# Substitutions in an antibody Fv against an mRNA interferase

A proline, followed by a valine and a leucine, marks a nonpolar stretch on our target, an mRNA interferase from the Terrabacteria group. The binder modelled against this site is an antibody Fv. Every structure and outcome here is computed, and nothing has been measured.

Target sequence: MMRRGEVRLTDLEPVRGSEASKRRPAIVVSNDRANVVAARLGRGVVTVVPITSNVARVFPFQVLLPGQEAGLRVQSKAQAEQVRSVSVERLGPVLGQLTTSTLAAVDDALRLHLDL

Starting design: VH: EVQLLESGGGLVQPGGSLRLSCAASGFTFSTYAMSWVRQAPGKGLEWVSSIVGSQALTYYADSVKGRFTISRDNSKNTLYLQMNSLRAEDTAVYYCARIDYSEDDGGMKIDVWGQGTTVTVSS VL: QAVLTQPASLSASPGASASLTCTLRSGFNVGSRRIYWYQQKPGSPPQYLLRYYSDSNKQQGSGVPSRFSGSKDASANAGILLISGLQSEDEADYYCMIWHFDARVFGGGTKLTVL

Structure prediction before any mutation:
């Protein structure tokens, strides 16, 4: 069952022609009530925040992830400004779960970026 | 060198219990997902359970839900499988397995297997 | 209905090629799945061979000879393991696997005999 704060390998880009996209880690940030419905139907959408290993610069709407948290093997950041809806079929295997404090930081980054 | 060493198998009566252990070495254990996979005599591979991440998300095959409990002790680099209410159909070699993640792969493969420990459930 | 179906056995001659199929059940689409292949010799644990998604997204296991390769047959909804230049040491059981959500699903395995 998908839960808020899970980090999953996710197809973040649409497939175009014969081009294959890499899966990237992403944080499930949609509420768990919506997540349960999407998982039960095997259809619908969830909302995710992508993760990147490019940490050369971390803006206030991004979150540097503590070393090797949630099954990540390289230092990474969450990109709240790239929050997006994806089909539940694009979600792959779970890598881990963010700590409560890290998820709260992602929440703050989303509030900052979305002016909420 | 990455190694997985299972122990705790044996002969047990139906309804009995066993606890399997898997000692891991040669990698940062706490950052890898781990699984148990079993193989009944003369049969194919069957996934049993997985444990993922530092907060220990756990998943089970329907055939073992409610009877088996996967756990890990990251301070001891050890994976466990507590098996309760054992049945004849649980007779198998039980493999400890490491799950590897790669962005290029976009999924998780089982890249390292232990030698297995044999569980026999018989009257 | 099993999610992954493999023929129970296959025989081929040394030097020939063997094509091992892994057919996905209706409701699964091979085109959107990474297909993992494992080899198991008698008395030994399985070993990872390769993963295939597409020609541009595939991975060979460490130390696995290039005569092992993966592909897909979309019309049959199947993953394929091709072993060319068969050698006697290729005699083994071969398993396909997919990742489905939080579960791993194995095929029933194919026993390859090299005659």
């Amino acid at each position: 069952m998908m839960r808020r704060g899970e980090v999953r390998l996710t197809d973040l880009e649409p497939v175009r022609g014969s081009e294959a996209s890499k899966r990237r880690p992403a944080i499930v940030v949609s509420n768990d009530r919506a997540n349960v419905v999407a998982a039960r139907l095997g259809r619908g959408v969830v909302t995710v925040v992508p993760i990147t290993s490019n940490v050369a610069r971390v803006f206030p709407f991004q979150v540097l992830l503590p070393g090797q948290e949630a099954g990540l093997r390289v230092q990474s950041k969450a990109q709240a400004e790239q929050v997006r809806s994806v089909s539940v079929e694009r979600l792959g295997p779970v890598l881990g779960q963010l700590t409560t404090s890290t998820l709260a930081a992602v929440d703050d980054a989303l509030r900052l970026h979305l002016d909420l | 060198e990455v190694q997985l060493l299972e122990s705790g198998g044996g002969l047990v009566q139906p309804g009995g219990s066993l606890r399997l252990s898997c000692a891991a070495s040669g990698f940062t254990f706490s950052t890898y997902a781990m699984s148990w996979v079993r193989q009944a005599p003369g049969k194919g591979l069957e996934w049993v359970s997985s444990i993922v991440g530092s907060q220990a998300l756990t998943y089970y095959a329907d055939s073992v839900k409610g009877r088996f409990t996967i756990s890990r002790d990251n301070s001891k680099n050890t994976l466990y499988l507590q098996m309760n209410s054992l049945r004849a159909e649980d007779t198998a070699v039980y493999y400890c397995a490491r799950i590897d993640y790669s962005e290029d792969d976009g999924g998780m493969k089982i890249d390292v297997w232990g030698q297995g420990t044999t569980v026999t459930v018989s009257s | 209905q099993a999610v992954l179906t493999q023929p129970a056995s296959l025989s081929a001659s040394p030097g020939a090629s063997a094509s091992l199929t892994c057919t996905l059940r209706s409701g699964f689409n091979v085109g959107s799945r990474r297909i993992y292949w494992y080899q198991q010799k008698p008395g030994s644990p399985p070993q990872y061979l390769l993963r295939y998604y597409s020609d541009s997204n595939k991975q060979q296991g460490s130390g696995v000879p290039s005569r092992f390769s993966g592909s897909k047959d979309a019309s049959a909804n199947a993953g394929i393991l091709l072993i060319s230049g068969l050698q006697s040491e290729d005699e083994a059981d071969y398993y396909c696997m997919i990742w489905h959500f939080d579960a791993r699903v194995f095929g029933g395995g194919t026993k390859l005999t090299v005659l």

Numbering is sequential along each chain. Binder residues carry VH or VL, and all others belong to the target. Each design is built on and compared with the best so far, called the template.

1. What happens with VH Thr31→Asp + VH Val52→Ile, in CDR-H1 and CDR-H2? Prediction: a poorer predicted binder. In the template, VH Thr31 rests against Gln68, and VH Val52 against Val94 and Leu95. The altered Fv cannot be placed reliably on the target, so its contacts are unknown, and this design cannot tell us which substitution is responsible. Neither is kept.

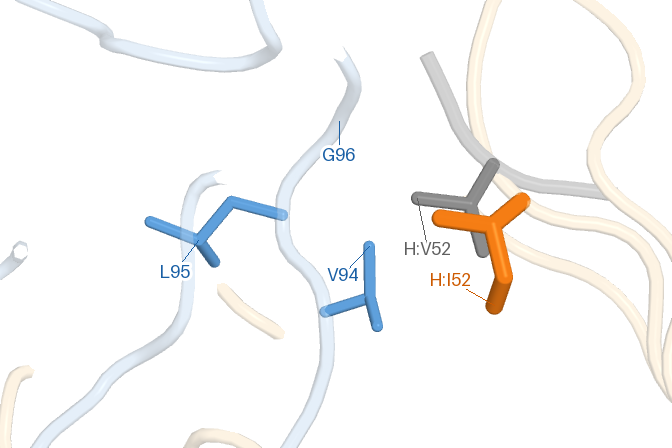
VH Val52→Ile beside target Val94, Leu95 and Gly96, with the old side chain gray, the new one orange and target residues blue. The close-ups each come from a single predicted structure, whose polar contacts are dashed; the description keeps to bonds found in a majority of the models.

2. What about VL Arg33→Lys + VL Arg34→Tyr, both in CDR-L1? Prediction: computed binding goes up. VL Arg34 lies against Arg23, bringing like charges together. Tyrosine keeps the packing without the charge and hydrogen-bonds to the Arg23 backbone, while VL position 33 makes no lasting contact either way. Elsewhere, VH Asp104 gains a backbone hydrogen bond with Lys22, and VH Glu103 leaves Pro25. Relief of repulsion is a plausible cause, though neither substitution is tested alone. Both enter the template.

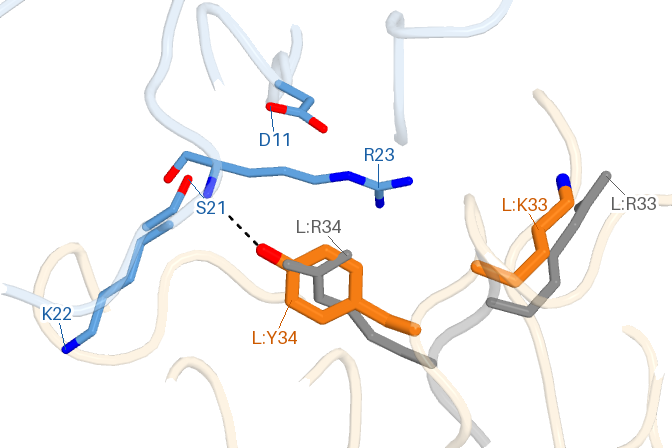
VL Arg33→Lys + VL Arg34→Tyr with target Asp11, Ser21, Lys22 and Arg23.

3. Does VH Ala56→Gly, in CDR-H2, make a difference? Prediction: computed binding is about level. Neither residue holds a contact with the target, so the missing methyl group probably has little to do at the interface. The template keeps alanine.

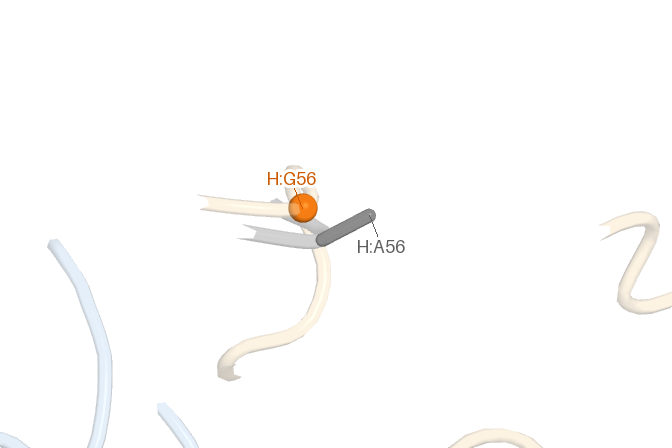
VH Ala56→Gly, with no target residue near enough to draw.

4. How does VH Tyr101→Val fare in CDR-H3? Prediction: a large predicted loss. The tyrosine lies against Leu9 and Leu95, both on target strands, whereas the valine design has no dependable docked position. A short, branched side chain probably cannot span these leucines as the ring does. Tyrosine stays.

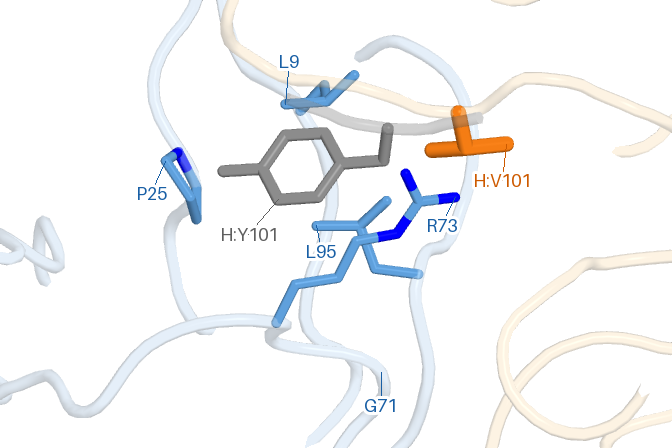
VH Tyr101→Val with target Leu9, Pro25, Gly71, Arg73 and Leu95.

5. And VH Tyr101→Met, at the same position? Prediction: this design is expected to be a much weaker binder. Again, the packing on Leu9 and Leu95 gives way to an uncertain complex. Methionine is long and nonpolar, so reach and greasiness seem insufficient. Both results suggest a need for tyrosine's broad, rigid ring, which the template retains.

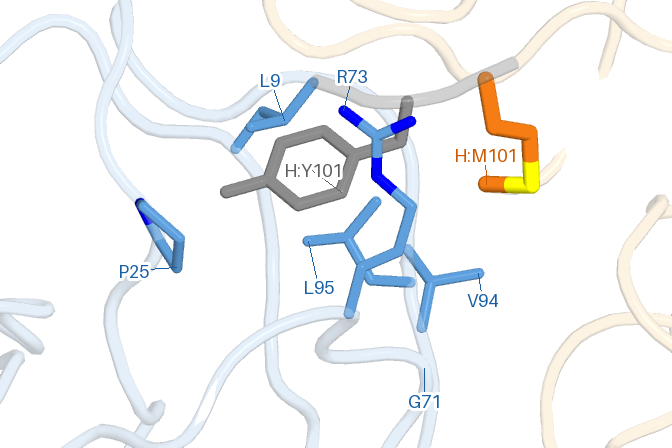
VH Tyr101→Met with target Leu9, Pro25, Gly71, Arg73, Val94 and Leu95.

6. What follows from VL Asn57→Glu, in CDR-L2? Prediction: computed binding goes down. Asparagine hydrogen-bonds to the backbone of Ser21, in a target loop, while glutamate leans on Lys22 instead. An amide can donate a hydrogen bond and a carboxylate cannot, and the nearby positive charge apparently fails to compensate. Asparagine remains.

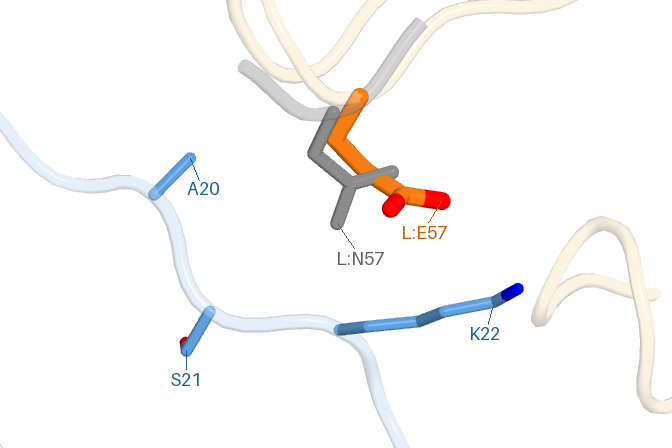
VL Asn57→Glu with target Ala20, Ser21 and Lys22.

7. Where does VL Tyr34→Leu, in CDR-L1, take us? Prediction: to a far poorer predicted binder. Tyrosine both lies against Arg23 and bonds to its backbone; with leucine, no trustworthy arrangement emerges. Leucine is also uncharged, so avoiding repulsion seems only part of the story. The ring, the hydroxyl or both probably matter, and tyrosine is kept.

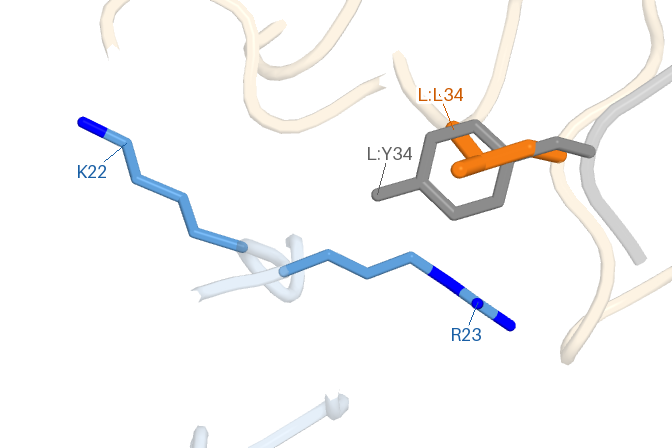
VL Tyr34→Leu with target Lys22 and Arg23.

8. What does VL Arg104→Leu do in CDR-L3? Prediction: it brings a predicted gain. Neither side chain steadily touches the target, and elsewhere the salt bridge from VH Asp100 to Arg73 disappears. The contacts do not explain this result. Leucine joins the template.

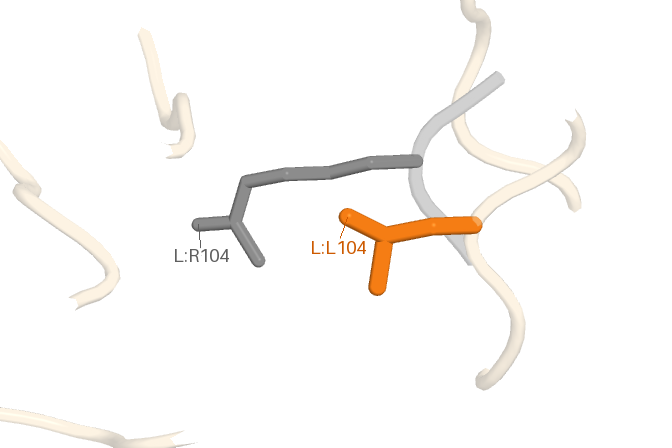
VL Arg104→Leu, with no target residue within drawing distance.

9. What if VH Val52→Ile comes on its own? Prediction: essentially no change in computed binding. Isoleucine covers Val94 and Leu95 just as valine does, so either branched side chain seems to fit. The loss in design 1 may therefore stem from VH Thr31→Asp or from the pairing, although the template has since changed. Valine stays.

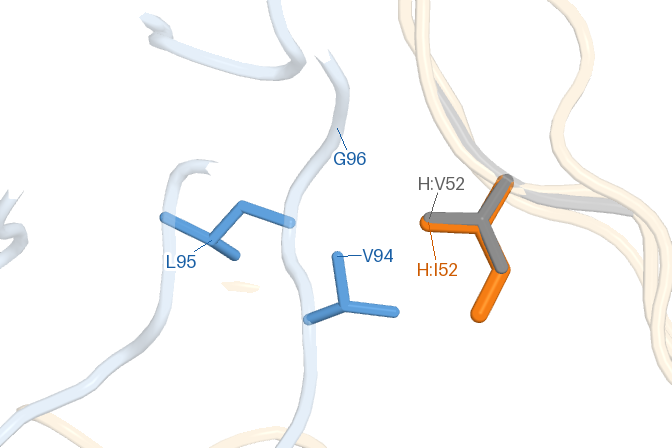
VH Val52→Ile with target Val94, Leu95 and Gly96.

10. How about VH Thr31→Glu, in CDR-H1? Prediction: a roughly equal predicted binder. Threonine only grazes Gln68 and Arg73 in this template. Glutamate makes a backbone hydrogen bond with Arg73, and VH Glu103 gains a hydrogen bond to target Ser53. Such bonds may only repay the cost of taking polar groups out of water. The substitution is not carried forward.

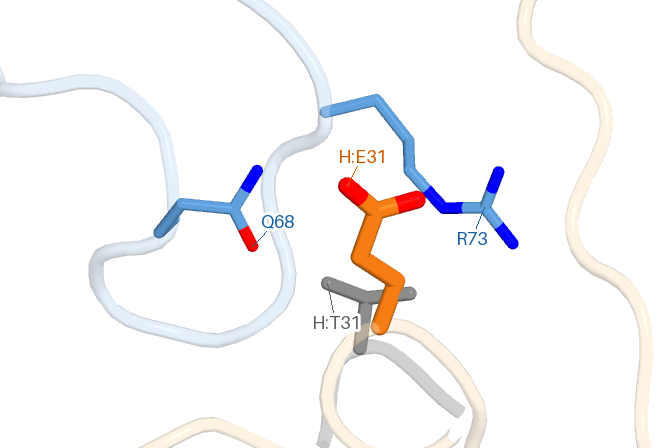
VH Thr31→Glu with target Gln68 and Arg73.

11. What would you expect of VL Trp99→Val, in CDR-L3? Prediction: it is inferior by the score. Both residues touch Pro93, but valine offers the proline ring much less surface. VH Met108 also loses Leu9 and Leu95, while Arg73 regains a salt bridge with VH Asp100 and a backbone hydrogen bond with VH Tyr101. The nonpolar packing appears to outweigh these polar gains. Tryptophan remains.

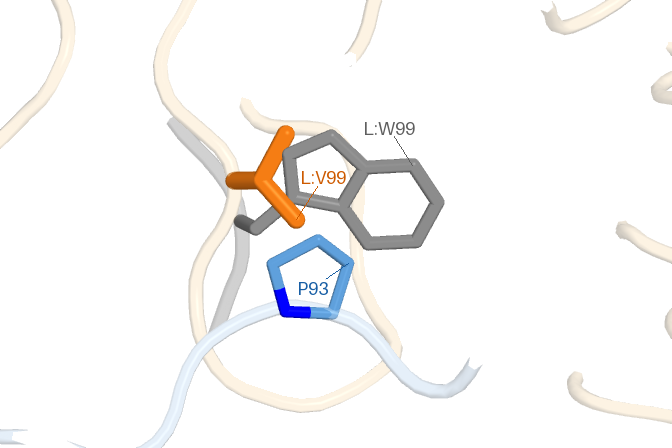
VL Trp99→Val with target Pro93.

12. Which way does VH Ser54→Leu, in CDR-H2, move things? Prediction: the design is expected to be a stronger binder. Serine's hydrogen bond to the Ala70 backbone is exchanged for leucine packing against Gln68, on a helix. VH Leu57 shifts from Gly96 to Val94, and VH Tyr101 adds contact with Leu72 and a backbone hydrogen bond with Arg73. A closer fit across both VH loops may explain the gain. This becomes the template.

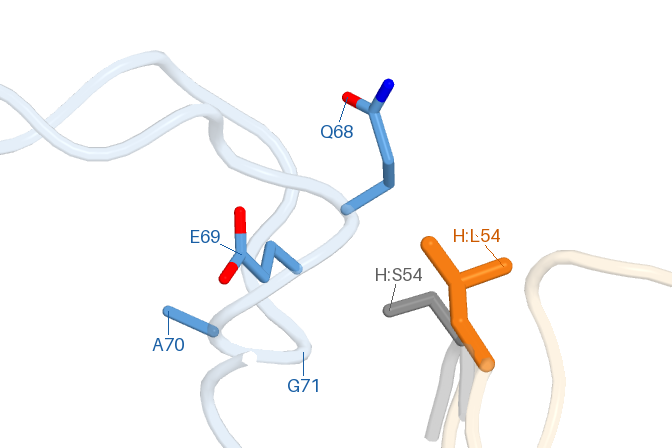
VH Ser54→Leu with target Gln68, Glu69, Ala70 and Gly71.

13. What comes of VH Gly53→Trp + VL Asn57→Trp, in CDR-H2 and CDR-L2? Prediction: computed binding falls sharply. VH Gly53 just brushes Leu95 and Gly96, whereas its replacement meets Glu69 and Ala70. VH Val52 loses Val94 and Leu95, and VH Leu54 loses Gln68, suggesting that the bulk displaces CDR-H2. VL Trp57 also trades the Ser21 hydrogen bond for contact with Lys22, so neither substitution can be blamed alone. Both are dropped.

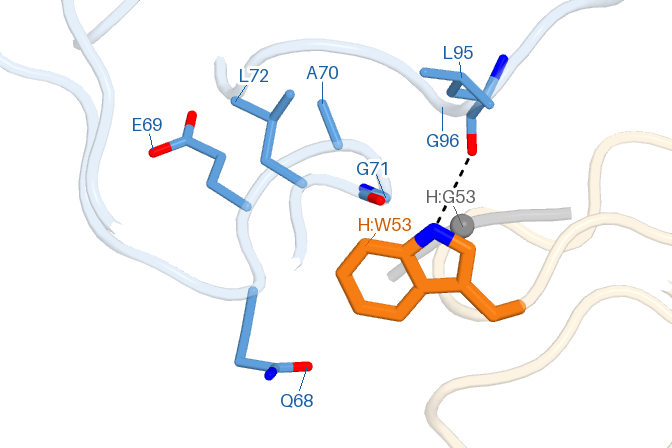
VH Gly53→Trp with target Gln68 through Leu72, Leu95 and Gly96.

14. How does VH Met108→Glu play out in CDR-H3? Prediction: as a large predicted loss. Methionine nestles among Leu9, Pro93 and Leu95. Glutamate still reaches the first two but loses Leu95, and burying a charge among nonpolar residues is probably costly. Methionine stays.

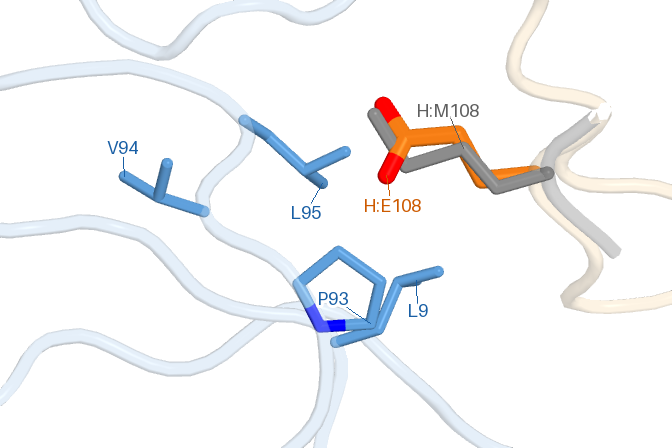
VH Met108→Glu with target Leu9, Pro93, Val94 and Leu95.

The best overall is design 12, carrying VH Ser54→Leu + VL Arg33→Lys + VL Arg34→Tyr + VL Arg104→Leu. It is a far better predicted binder than the start, and its interface is modelled with confidence.

Final sequence: VH: EVQLLESGGGLVQPGGSLRLSCAASGFTFSTYAMSWVRQAPGKGLEWVSSIVGLQALTYYADSVKGRFTISRDNSKNTLYLQMNSLRAEDTAVYYCARIDYSEDDGGMKIDVWGQGTTVTVSS VL: QAVLTQPASLSASPGASASLTCTLRSGFNVGSKYIYWYQQKPGSPPQYLLRYYSDSNKQQGSGVPSRFSGSKDASANAGILLISGLQSEDEADYYCMIWHFDALVFGGGTKLTVL

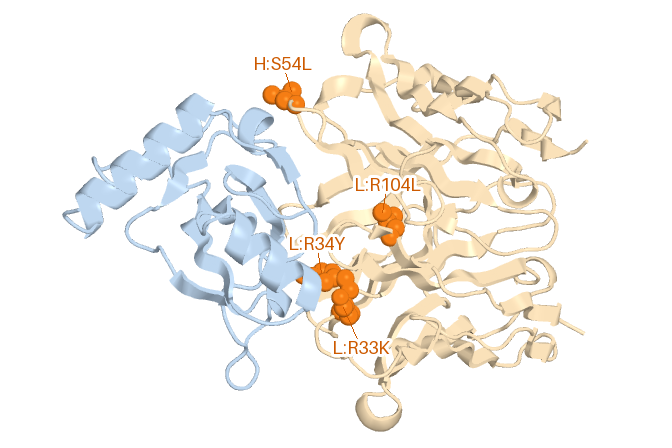
The whole final complex, with the target pale blue, the binder pale orange and side chains that differ from the start as orange spheres.

So what does this target want? The predictions favor nonpolar cover for Leu9, Pro93, Val94 and Leu95: an aromatic VH Tyr101, a flexible, uncharged VH Met108, a broad VL Trp99, and valine or isoleucine at VH 52. Nearby, they prefer leucine to serine at VH 54, against Gln68. Along the loop from Ser21 to Arg23, they favor neutral side chains able to hydrogen-bond, namely VL Tyr34 and VL Asn57. They also prefer VL Leu104, for no evident reason.

They disfavor charge in the nonpolar patch, aliphatic replacements for those aromatic residues, and giving up the bond to Ser21. Less certainly, since the evidence comes from paired substitutions, they argue against a positive charge facing Arg23 and against bulk at VH 53.